Designing a minibinder against RadC

The target is the DNA repair protein RadC from Cytophagales, or possibly one domain of it. Its sequence is: MELSEIQVKYVPPAKANRTKISCSKDAYQYLHKAWSELIDFQEEFYILILNRANEVLGYRKVGEGGISGVVADSKVIFGIALKCAASSIILAHNHPSGNLLPSEADLRVTKNFINIGKILELPILDHIIISSEGYYSFKDEGKFL

The binder is a 63-residue, two-helix protein, which starts as: DFDRELKEIERDLQREVKEYRREMARSGGEPTEEIERLLERIERLIERLARLLEENARRAERS

The predicted pose of the binder on its target:
């Protein structure tokens, strides 16, 4: 029996095609365009990977779950960021209900991601909660640190 | 205790990540066996750190 392993290599978009994130609305617009067709049906967790110029190198869904919540794994998130040579990360998840307020679990998980990011020199710039109609930014609403 | 364990994990993580970034730059972004082993160690340390922070956060909520 021969085992086959899939190898993944990241190739960033050409410089002329990179999206710059200057504010939470920029992040929302990118995420809304990138988000799966299930935005109204299940919770999903995404990351944006940014370079030093705050240009998006890529995005990735890193978790999905039931109606009551989604679990995102720190080693998966930061592992991807390291492989892509990221300088920073934006976290995002959706609420299918359209309620944009963070839960207590969202607050606690975000604080832990921020703390890990500081140690790894991969700062978390924001956490965006998204719906089909709008967004909530932890940074804009003063929930960041 | 929590502070000592945190300092140990932070030191180890910072060392391993610095080595990982150096090796990735030397390889031109191509993964090698050494780079993959470094990443596995880093991921285990991240997992330990996440658990430590979660447990500490629960303790702080009770106070």
């Amino acid at each position: 029996m021969e085992l086959s392993e899939i190898q993944v290599k990241y190739v960033p978009p050409a410089k002329a095609n990179r999206t710059k994130i200057s504010c939470s609305k920029d992040a929302y617009q990118y995420l809304h365009k990138a988000w799966s067709e299930l935005i109204d049906f299940q919770e999903e967790f995404y990351i944006l990977i940014l370079n030093r110029a705050n240009e998006v190198l890529g995005y990735r869904k890193v978790g999905e779950g039931g109606i009551s919540g989604v679990v995102a794994d720190s080693k998966v998130i930061f592992g991807i960021a390291l492989k892509c040579a990221a300088s920073s990360i934006i976290l995002a998840h959706n609420h299918p209900s359209g309620n944009l307020l963070p839960s207590e679990a969202d607050l606690r998980v975000t604080k832990n991601f921020i703390n890990i990011g500081k140690i790894l020199e991969l700062p978390i710039l924001d956490h965006i909660i998204i719906s089909s109609e709008g967004y909530y930014s932890f940074k804009d609403e003063g929930k960041f640190l | 205790d929590f502070d000592r364990e945190l300092k140990e994990i932070e030191r180890d993580l910072q060392r391993e990540v610095k080595e990982y970034r150096r090796e990735m730059a030397r390889s031109g972004g191509e993964p090698t066996e050494e780079i993959e082993r470094l990443l596995e160690r880093i991921e285990r340390l991240i997992e330990r750190l996440a658990r430590l922070l979660e447990e500490n956060a629960r303790r702080a909520e009770r106070s």

The site spans two helical stretches of RadC, S74 to K83 and R108 to L120, along with loop residues A85, E121 and L122. It mixes nonpolar side chains with charged and polar ones. All structures and outcomes here are computed by a model, and none is measured. Each step is compared with the parent sequence, meaning the best design so far. Replacements are always in the binder.

Step 1. How do K18A, E47D and L53Q fare together? Prediction: The variant ranks level with the parent sequence. Position 18 has no steady hold on RadC either way. The shorter D47 keeps the salt bridge to target K75, though it sits near the like-charged target D73. Q53 lies against target N112, whereas leucine lay against I116. These changes may be individually small, or they may cancel.

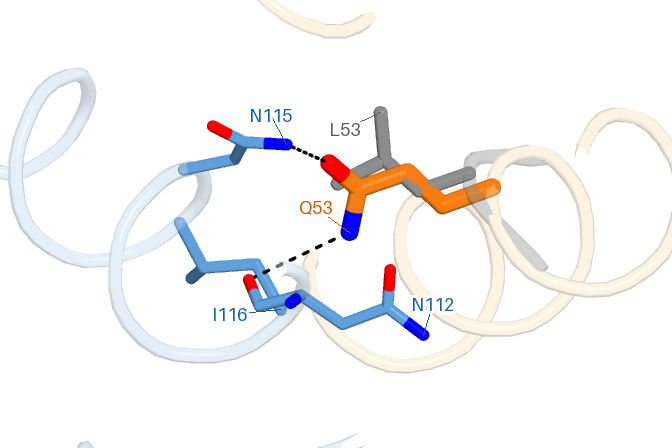
L53Q beside target N112, N115 and I116, with the old side chain gray, the new one orange and target residues blue. Throughout, dashed lines are the polar contacts of just the one model drawn; the description keeps to bonds found in a majority of the models.

Step 2. What happens when E47R reverses a charge on helix 2? Prediction: The design ranks lower. Glutamate forms a salt bridge with target K75. Arginine still rests against that lysine but puts one positive charge beside another, so attraction probably gives way to repulsion.

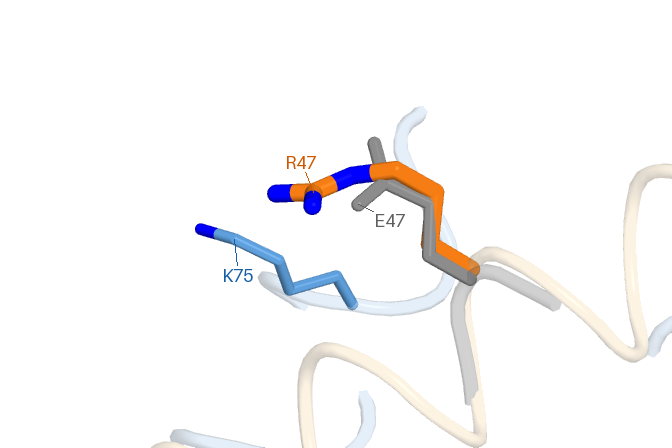
E47R and target K75.

Step 3. What does R21Y do on helix 1? Prediction: It underperforms in silico. R21 makes a salt bridge with target E121 and a hydrogen bond to the backbone of target L120. Tyrosine gives up both and leans on target L82. That nonpolar contact seems a poor exchange for two polar links at the end of a target helix.

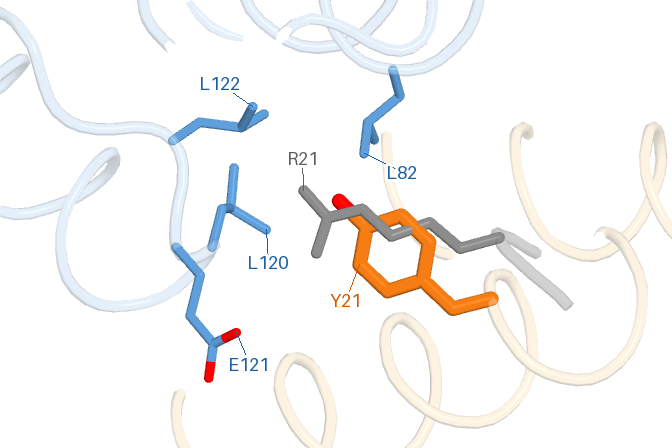
R21Y with target L82, L120, E121 and L122.

Step 4. How does the combination M24Q, I42L and E43D compare? Prediction: It ranks far worse. M24 only grazes target K83, while Q24 gains a hydrogen bond to the backbone of target L82. Position 42 stays marginal to L82. Shortening E43 to aspartate removes most of its contact with target K75. That loss may contribute, but the three effects cannot be separated.

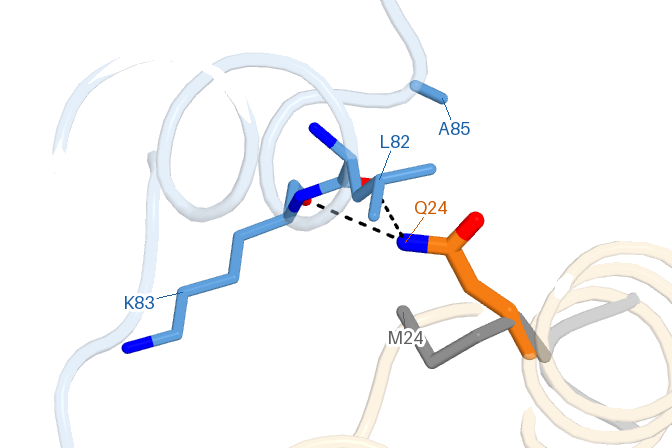
M24Q with target L82, K83 and A85.

Step 5. What follows from pairing Q14M with E47R? Prediction: By the model, the variant is much less likely to bind. R47 again replaces the salt bridge to target K75 with like charges. The drop exceeds that for E47R alone, suggesting an added cost from Q14M. The contacts do not explain it, since both side chains at position 14 merely skim target I119.

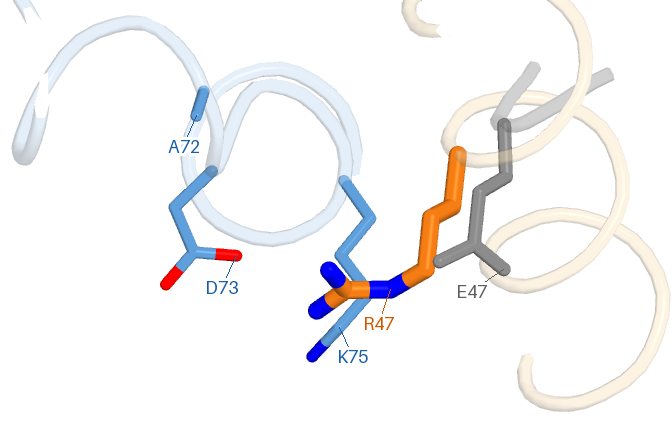
E47R with target A72, D73 and K75.

Step 6. What is the effect of L13K? Prediction: The design ranks far lower. In the parent sequence, L13 on helix 1 nestles against target I119 and L120. With lysine there, the model cannot place the binder with confidence. A likely reason is the cost of stripping water from a charged group to fit it against two nonpolar side chains.

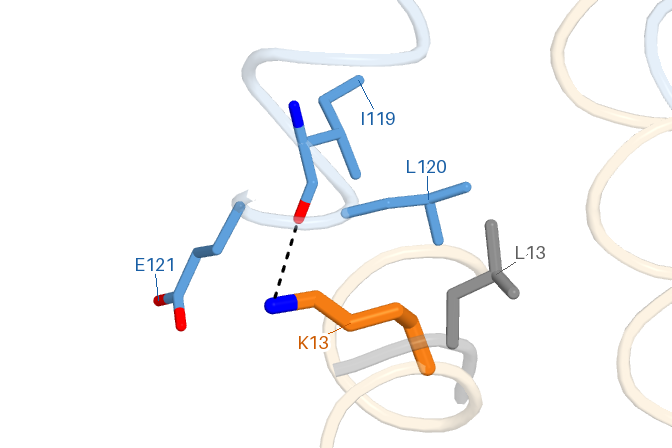
L13K with target I119, L120 and E121.

Step 7. How does L6Y, near the start of helix 1, fare? Prediction: It outperforms the parent sequence in silico and is carried forward. Leucine has no steady target contact, while the longer tyrosine just reaches target N115 and I119. On helix 2, binder L53 gains contact with target N112, and binder A57 with target R108. Tyrosine's own contact is so light that the benefit may come from how the whole binder settles.

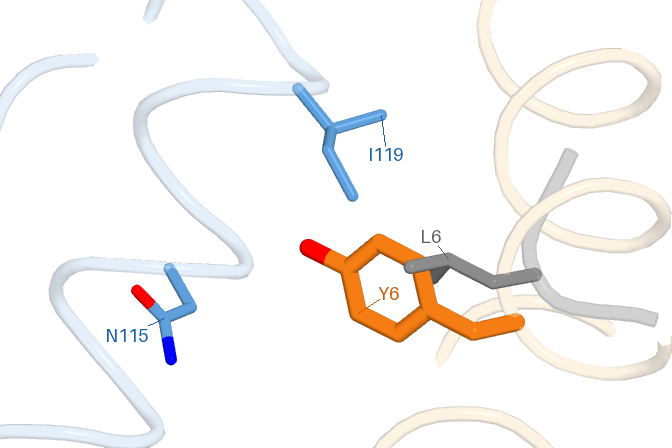
L6Y with target N115 and I119.

Step 8. What does E47K do to the design? Prediction: The variant ranks worse. E47 both lies against target K75 and pairs with its charge, whereas K47 hardly meets it. Together with the arginine result, this suggests that a positive side chain is unwelcome opposite K75.

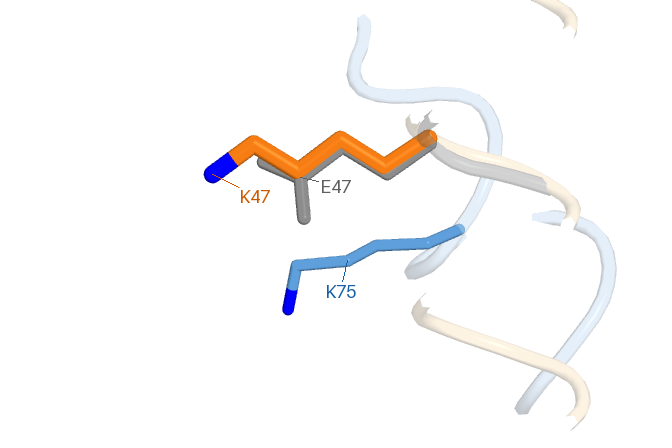
E47K and target K75.

Step 9. How does the charge reversal E10K on helix 1 compare? Prediction: The ranking is essentially unchanged, and the parent sequence stays. Both side chains rest on target I119. Each has a nonpolar stem beneath its charged tip, and that stem probably supplies the contact whatever the sign of the charge.

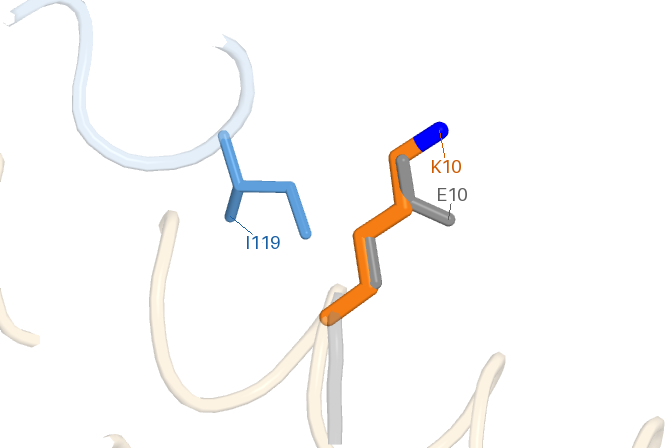
E10K and target I119.

Step 10. What happens when Y20F removes a hydroxyl group? Prediction: The variant ranks about the same and is not adopted. Either ring covers target L82, although binder L39 loses its own contact with L82 in the variant. In this parent sequence, the hydroxyl appears to add little.

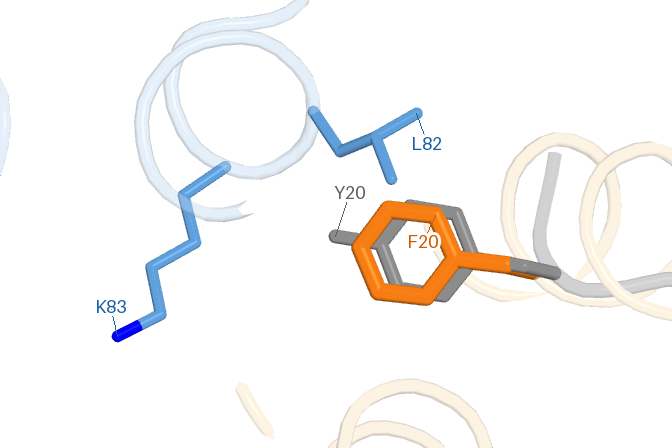
Y20F with target L82 and K83.

Step 11. How do L39V and L53F, both on helix 2, fare together? Prediction: They leave the ranking much where it was, so neither is kept. V39 retains the contacts with target L82 and K83, and F53 those with target N112 and I116. Elsewhere, binder V17, M24 and I42 pick up target L120, A85 and L82 respectively, while binder L13 loses L120 and binder L49 loses I116. The packing seems to be redistributed with no net gain.

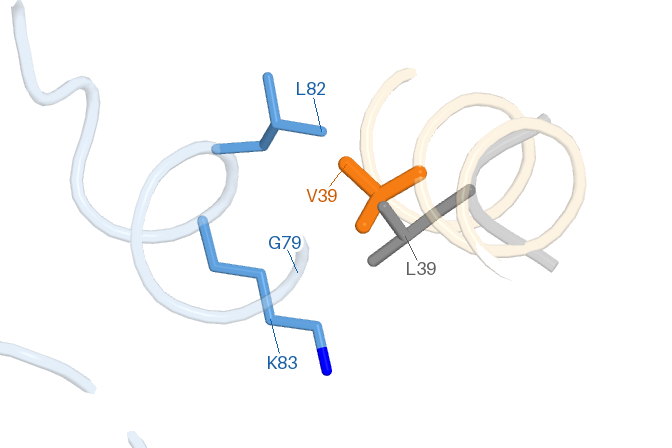
L39V with target G79, L82 and K83.

Step 12. What comes of E43L with I46V? Prediction: The design ranks higher and becomes the parent sequence. L43 keeps glutamate's contact with target K75 and adds target G79. Glycine has no side chain, so it leaves a flat patch of helix that leucine can cover. The smaller V46 keeps target S74 and L120, gives up K75 and F78, and gains I116. The pair may fit this surface more snugly, though neither replacement can be credited alone.

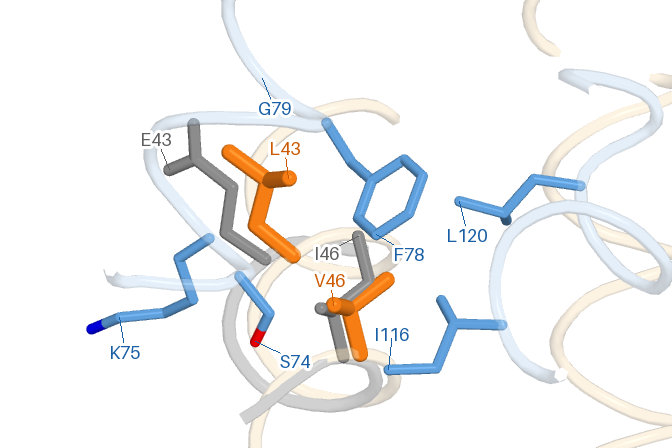
I46V and E43L with target S74, K75, F78, G79, I116 and L120.

Step 13. How does the set E10G, Y20L and L43F compare? Prediction: It underperforms by a wide margin in silico. G10 loses most of the contact with target I119, and glycine also tends to destabilize helices. L20 still meets target L82 but cannot make the hydrogen bond that Y20 now forms with its backbone. F43 touches target K75 and G79 as leucine does. Binder V46 also loses target L120, and binder A57 loses R108. Several of these changes could share the blame.

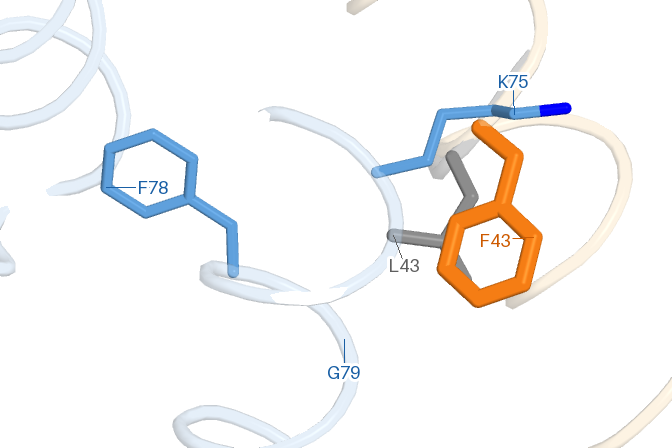
L43F with target K75, F78 and G79.

Step 14. What do L13V and L43E do together? Prediction: By the model, binding becomes less likely. V13 still reaches target I119 and L120, while the restored E43 keeps target K75 but loses G79. Binder V46 slips off target I116, although binder I42 and L49 gain target L82 and I119 respectively. The result fits a preference for leucine at 43, but valine's smaller size and weaker helix propensity at 13 could also matter.

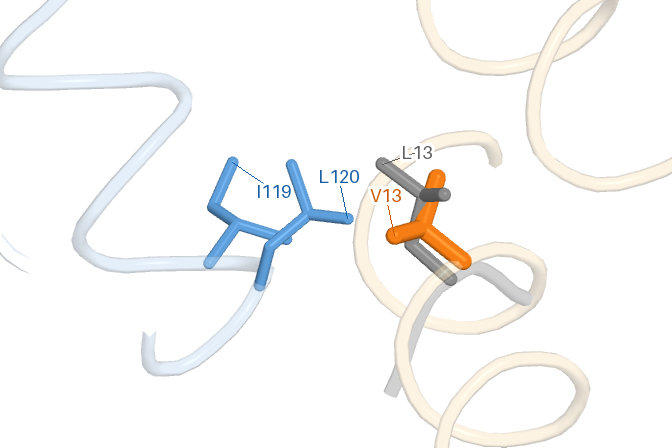
L13V with target I119 and L120.

Step 15. How do V17N, L53M and A57D fare as a group? Prediction: The variant ranks better, and all three are carried forward. V17 only brushes target L120, whereas N17 sits against it and hydrogen-bonds to its backbone. M53 preserves the contacts with target N112 and I116. D57 stays against target R108, whose positive charge should suit it, and adds a hydrogen bond to N112. Binder L13 and V46 lose target L120, and binder L49 loses I116. The new polar links plausibly outweigh those losses, but no single replacement is isolated.

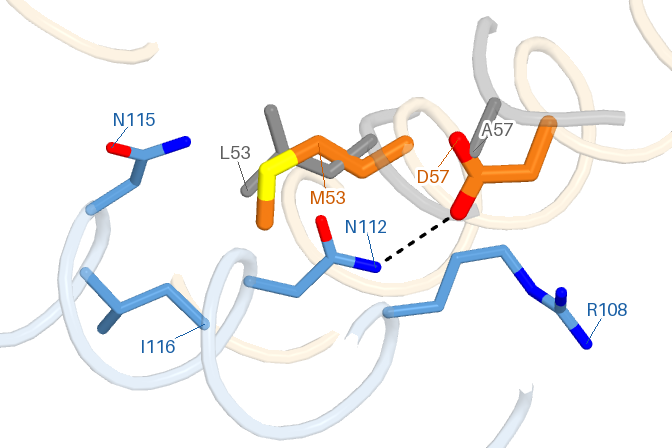
L53M and A57D with target R108, N112, N115 and I116.

Step 16. What is the result of Y6F with E10L? Prediction: The pair ranks lower than the parent sequence. Without the hydroxyl, F6 loses tyrosine's light touch on target N115 and I119. L10 rests on I119 as glutamate does, and binder L49 regains target I116. The tyrosine tip may matter, or position 10 may prefer a side chain with a polar end. These contacts do not settle which.

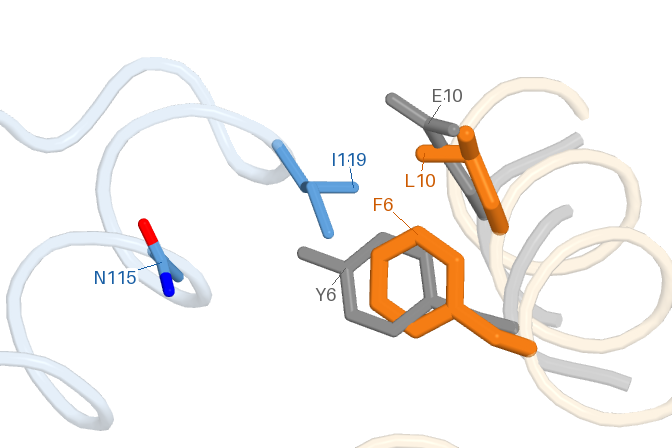
E10L and Y6F with target N115 and I119.

Step 17. How do A50P and E54D on helix 2 compare? Prediction: The design ranks worse. A50 grazes target S74 and I116, while P50 presses on I116. E54 scarcely reaches target N112, but D54 hydrogen-bonds to it and lies against target R108. Binder D57 loses those same interactions, so they are only transferred. Binder L49 and M53 gain target I116 and N115 respectively. Proline lacks the backbone NH that a helix needs, and the resulting strain may outweigh the added contacts.

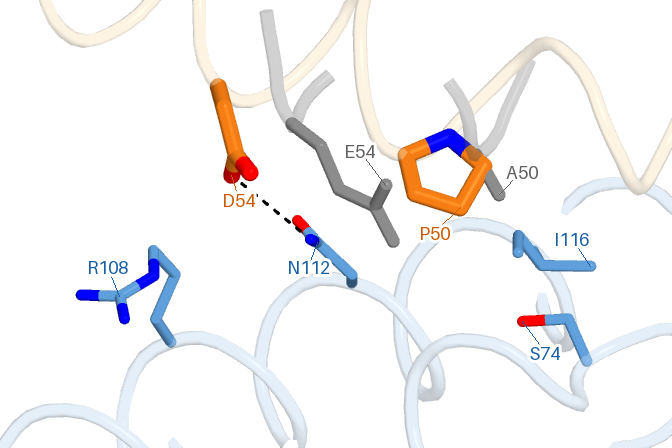
A50P and E54D with target S74, R108, N112 and I116.

Step 18. What does E47M do? Prediction: It ranks on a par with the parent sequence, which is retained. Methionine lies along target K75 but cannot form a salt bridge. The bridge therefore looks dispensable when a neutral side chain keeps the contact. The earlier arginine and lysine penalties probably owe more to introducing a positive charge than to removing a negative one.

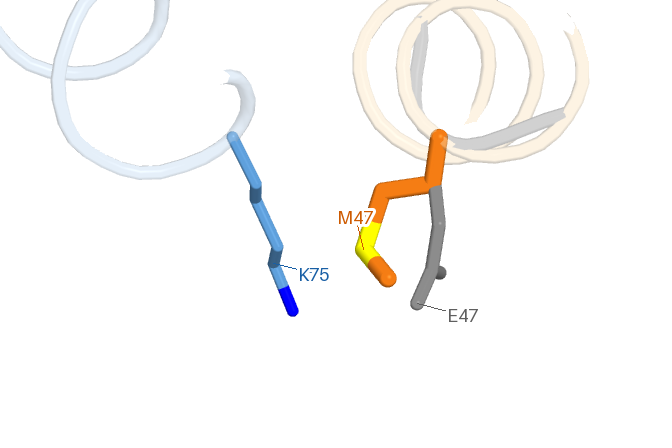
E47M and target K75.

Step 19. How do L13N, N17Q and L39G fare together? Prediction: The variant ranks far lower, and the model finds no reliable placement for it. In the parent sequence, L13 covers target I119, N17 bonds to the backbone of target L120, and L39 meets target L82 and K83. The replacements make the first polar, lengthen the second and strip the third of its side chain. Any of these could disrupt the interface, and the change at 13 recalls the L13K result.

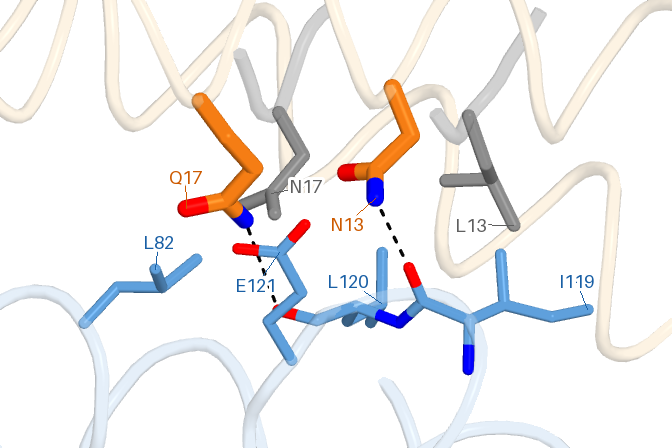
N17Q and L13N with target L82, I119, L120 and E121.

The best design is the one from step 15, carrying L6Y, V17N, E43L, I46V, L53M and A57D. It ranks far higher than the starting design, and its predicted interface is confident. Its sequence is: DFDREYKEIERDLQRENKEYRREMARSGGEPTEEIERLLERILRLVERLARLMEENDRRAERS

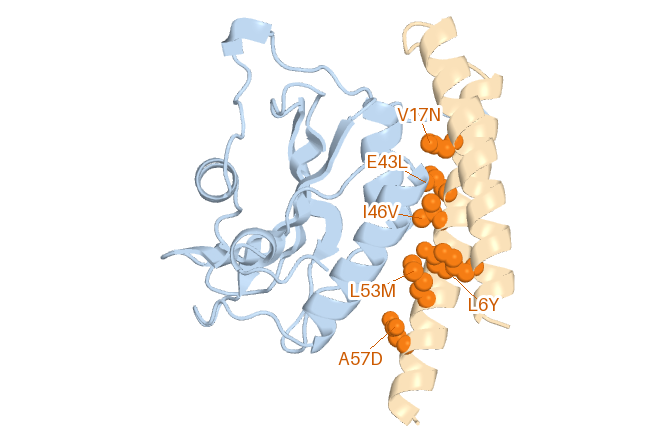
The whole final complex, with the target pale blue, the binder pale orange and side chains that differ from the start as orange spheres.

On helix 1, the predictions favor a nonpolar side chain at binder position 13 against target I119, and an aromatic ring at 20 over target L82. They favor arginine at 21 for target E121 and the neighboring backbone, and tyrosine over leucine at 6. N17, part of a favorable group of replacements, adds a hydrogen bond to the backbone of target L120. Position 10 accepts either charge while resting on I119.

On helix 2, the favored design covers the target with medium-sized nonpolar side chains: L39 on target L82 and K83, L43 on K75 and G79, V46 on S74 and I116, and M53 on N112 and I116. Position 47, opposite target K75, can be acidic or neutral like methionine. Near the helix's end, acidic side chains suit the site, with binder D57 hydrogen-bonding to target N112 and binder E61 forming a salt bridge with target R108. The choices at 43, 46, 53 and 57 are supported only in combination.

The predictions most clearly disfavor lysine at binder position 13, a positive charge at 47, and trading R21 for tyrosine. Glycine or proline within the helices also seems best avoided, although each appears only alongside other replacements.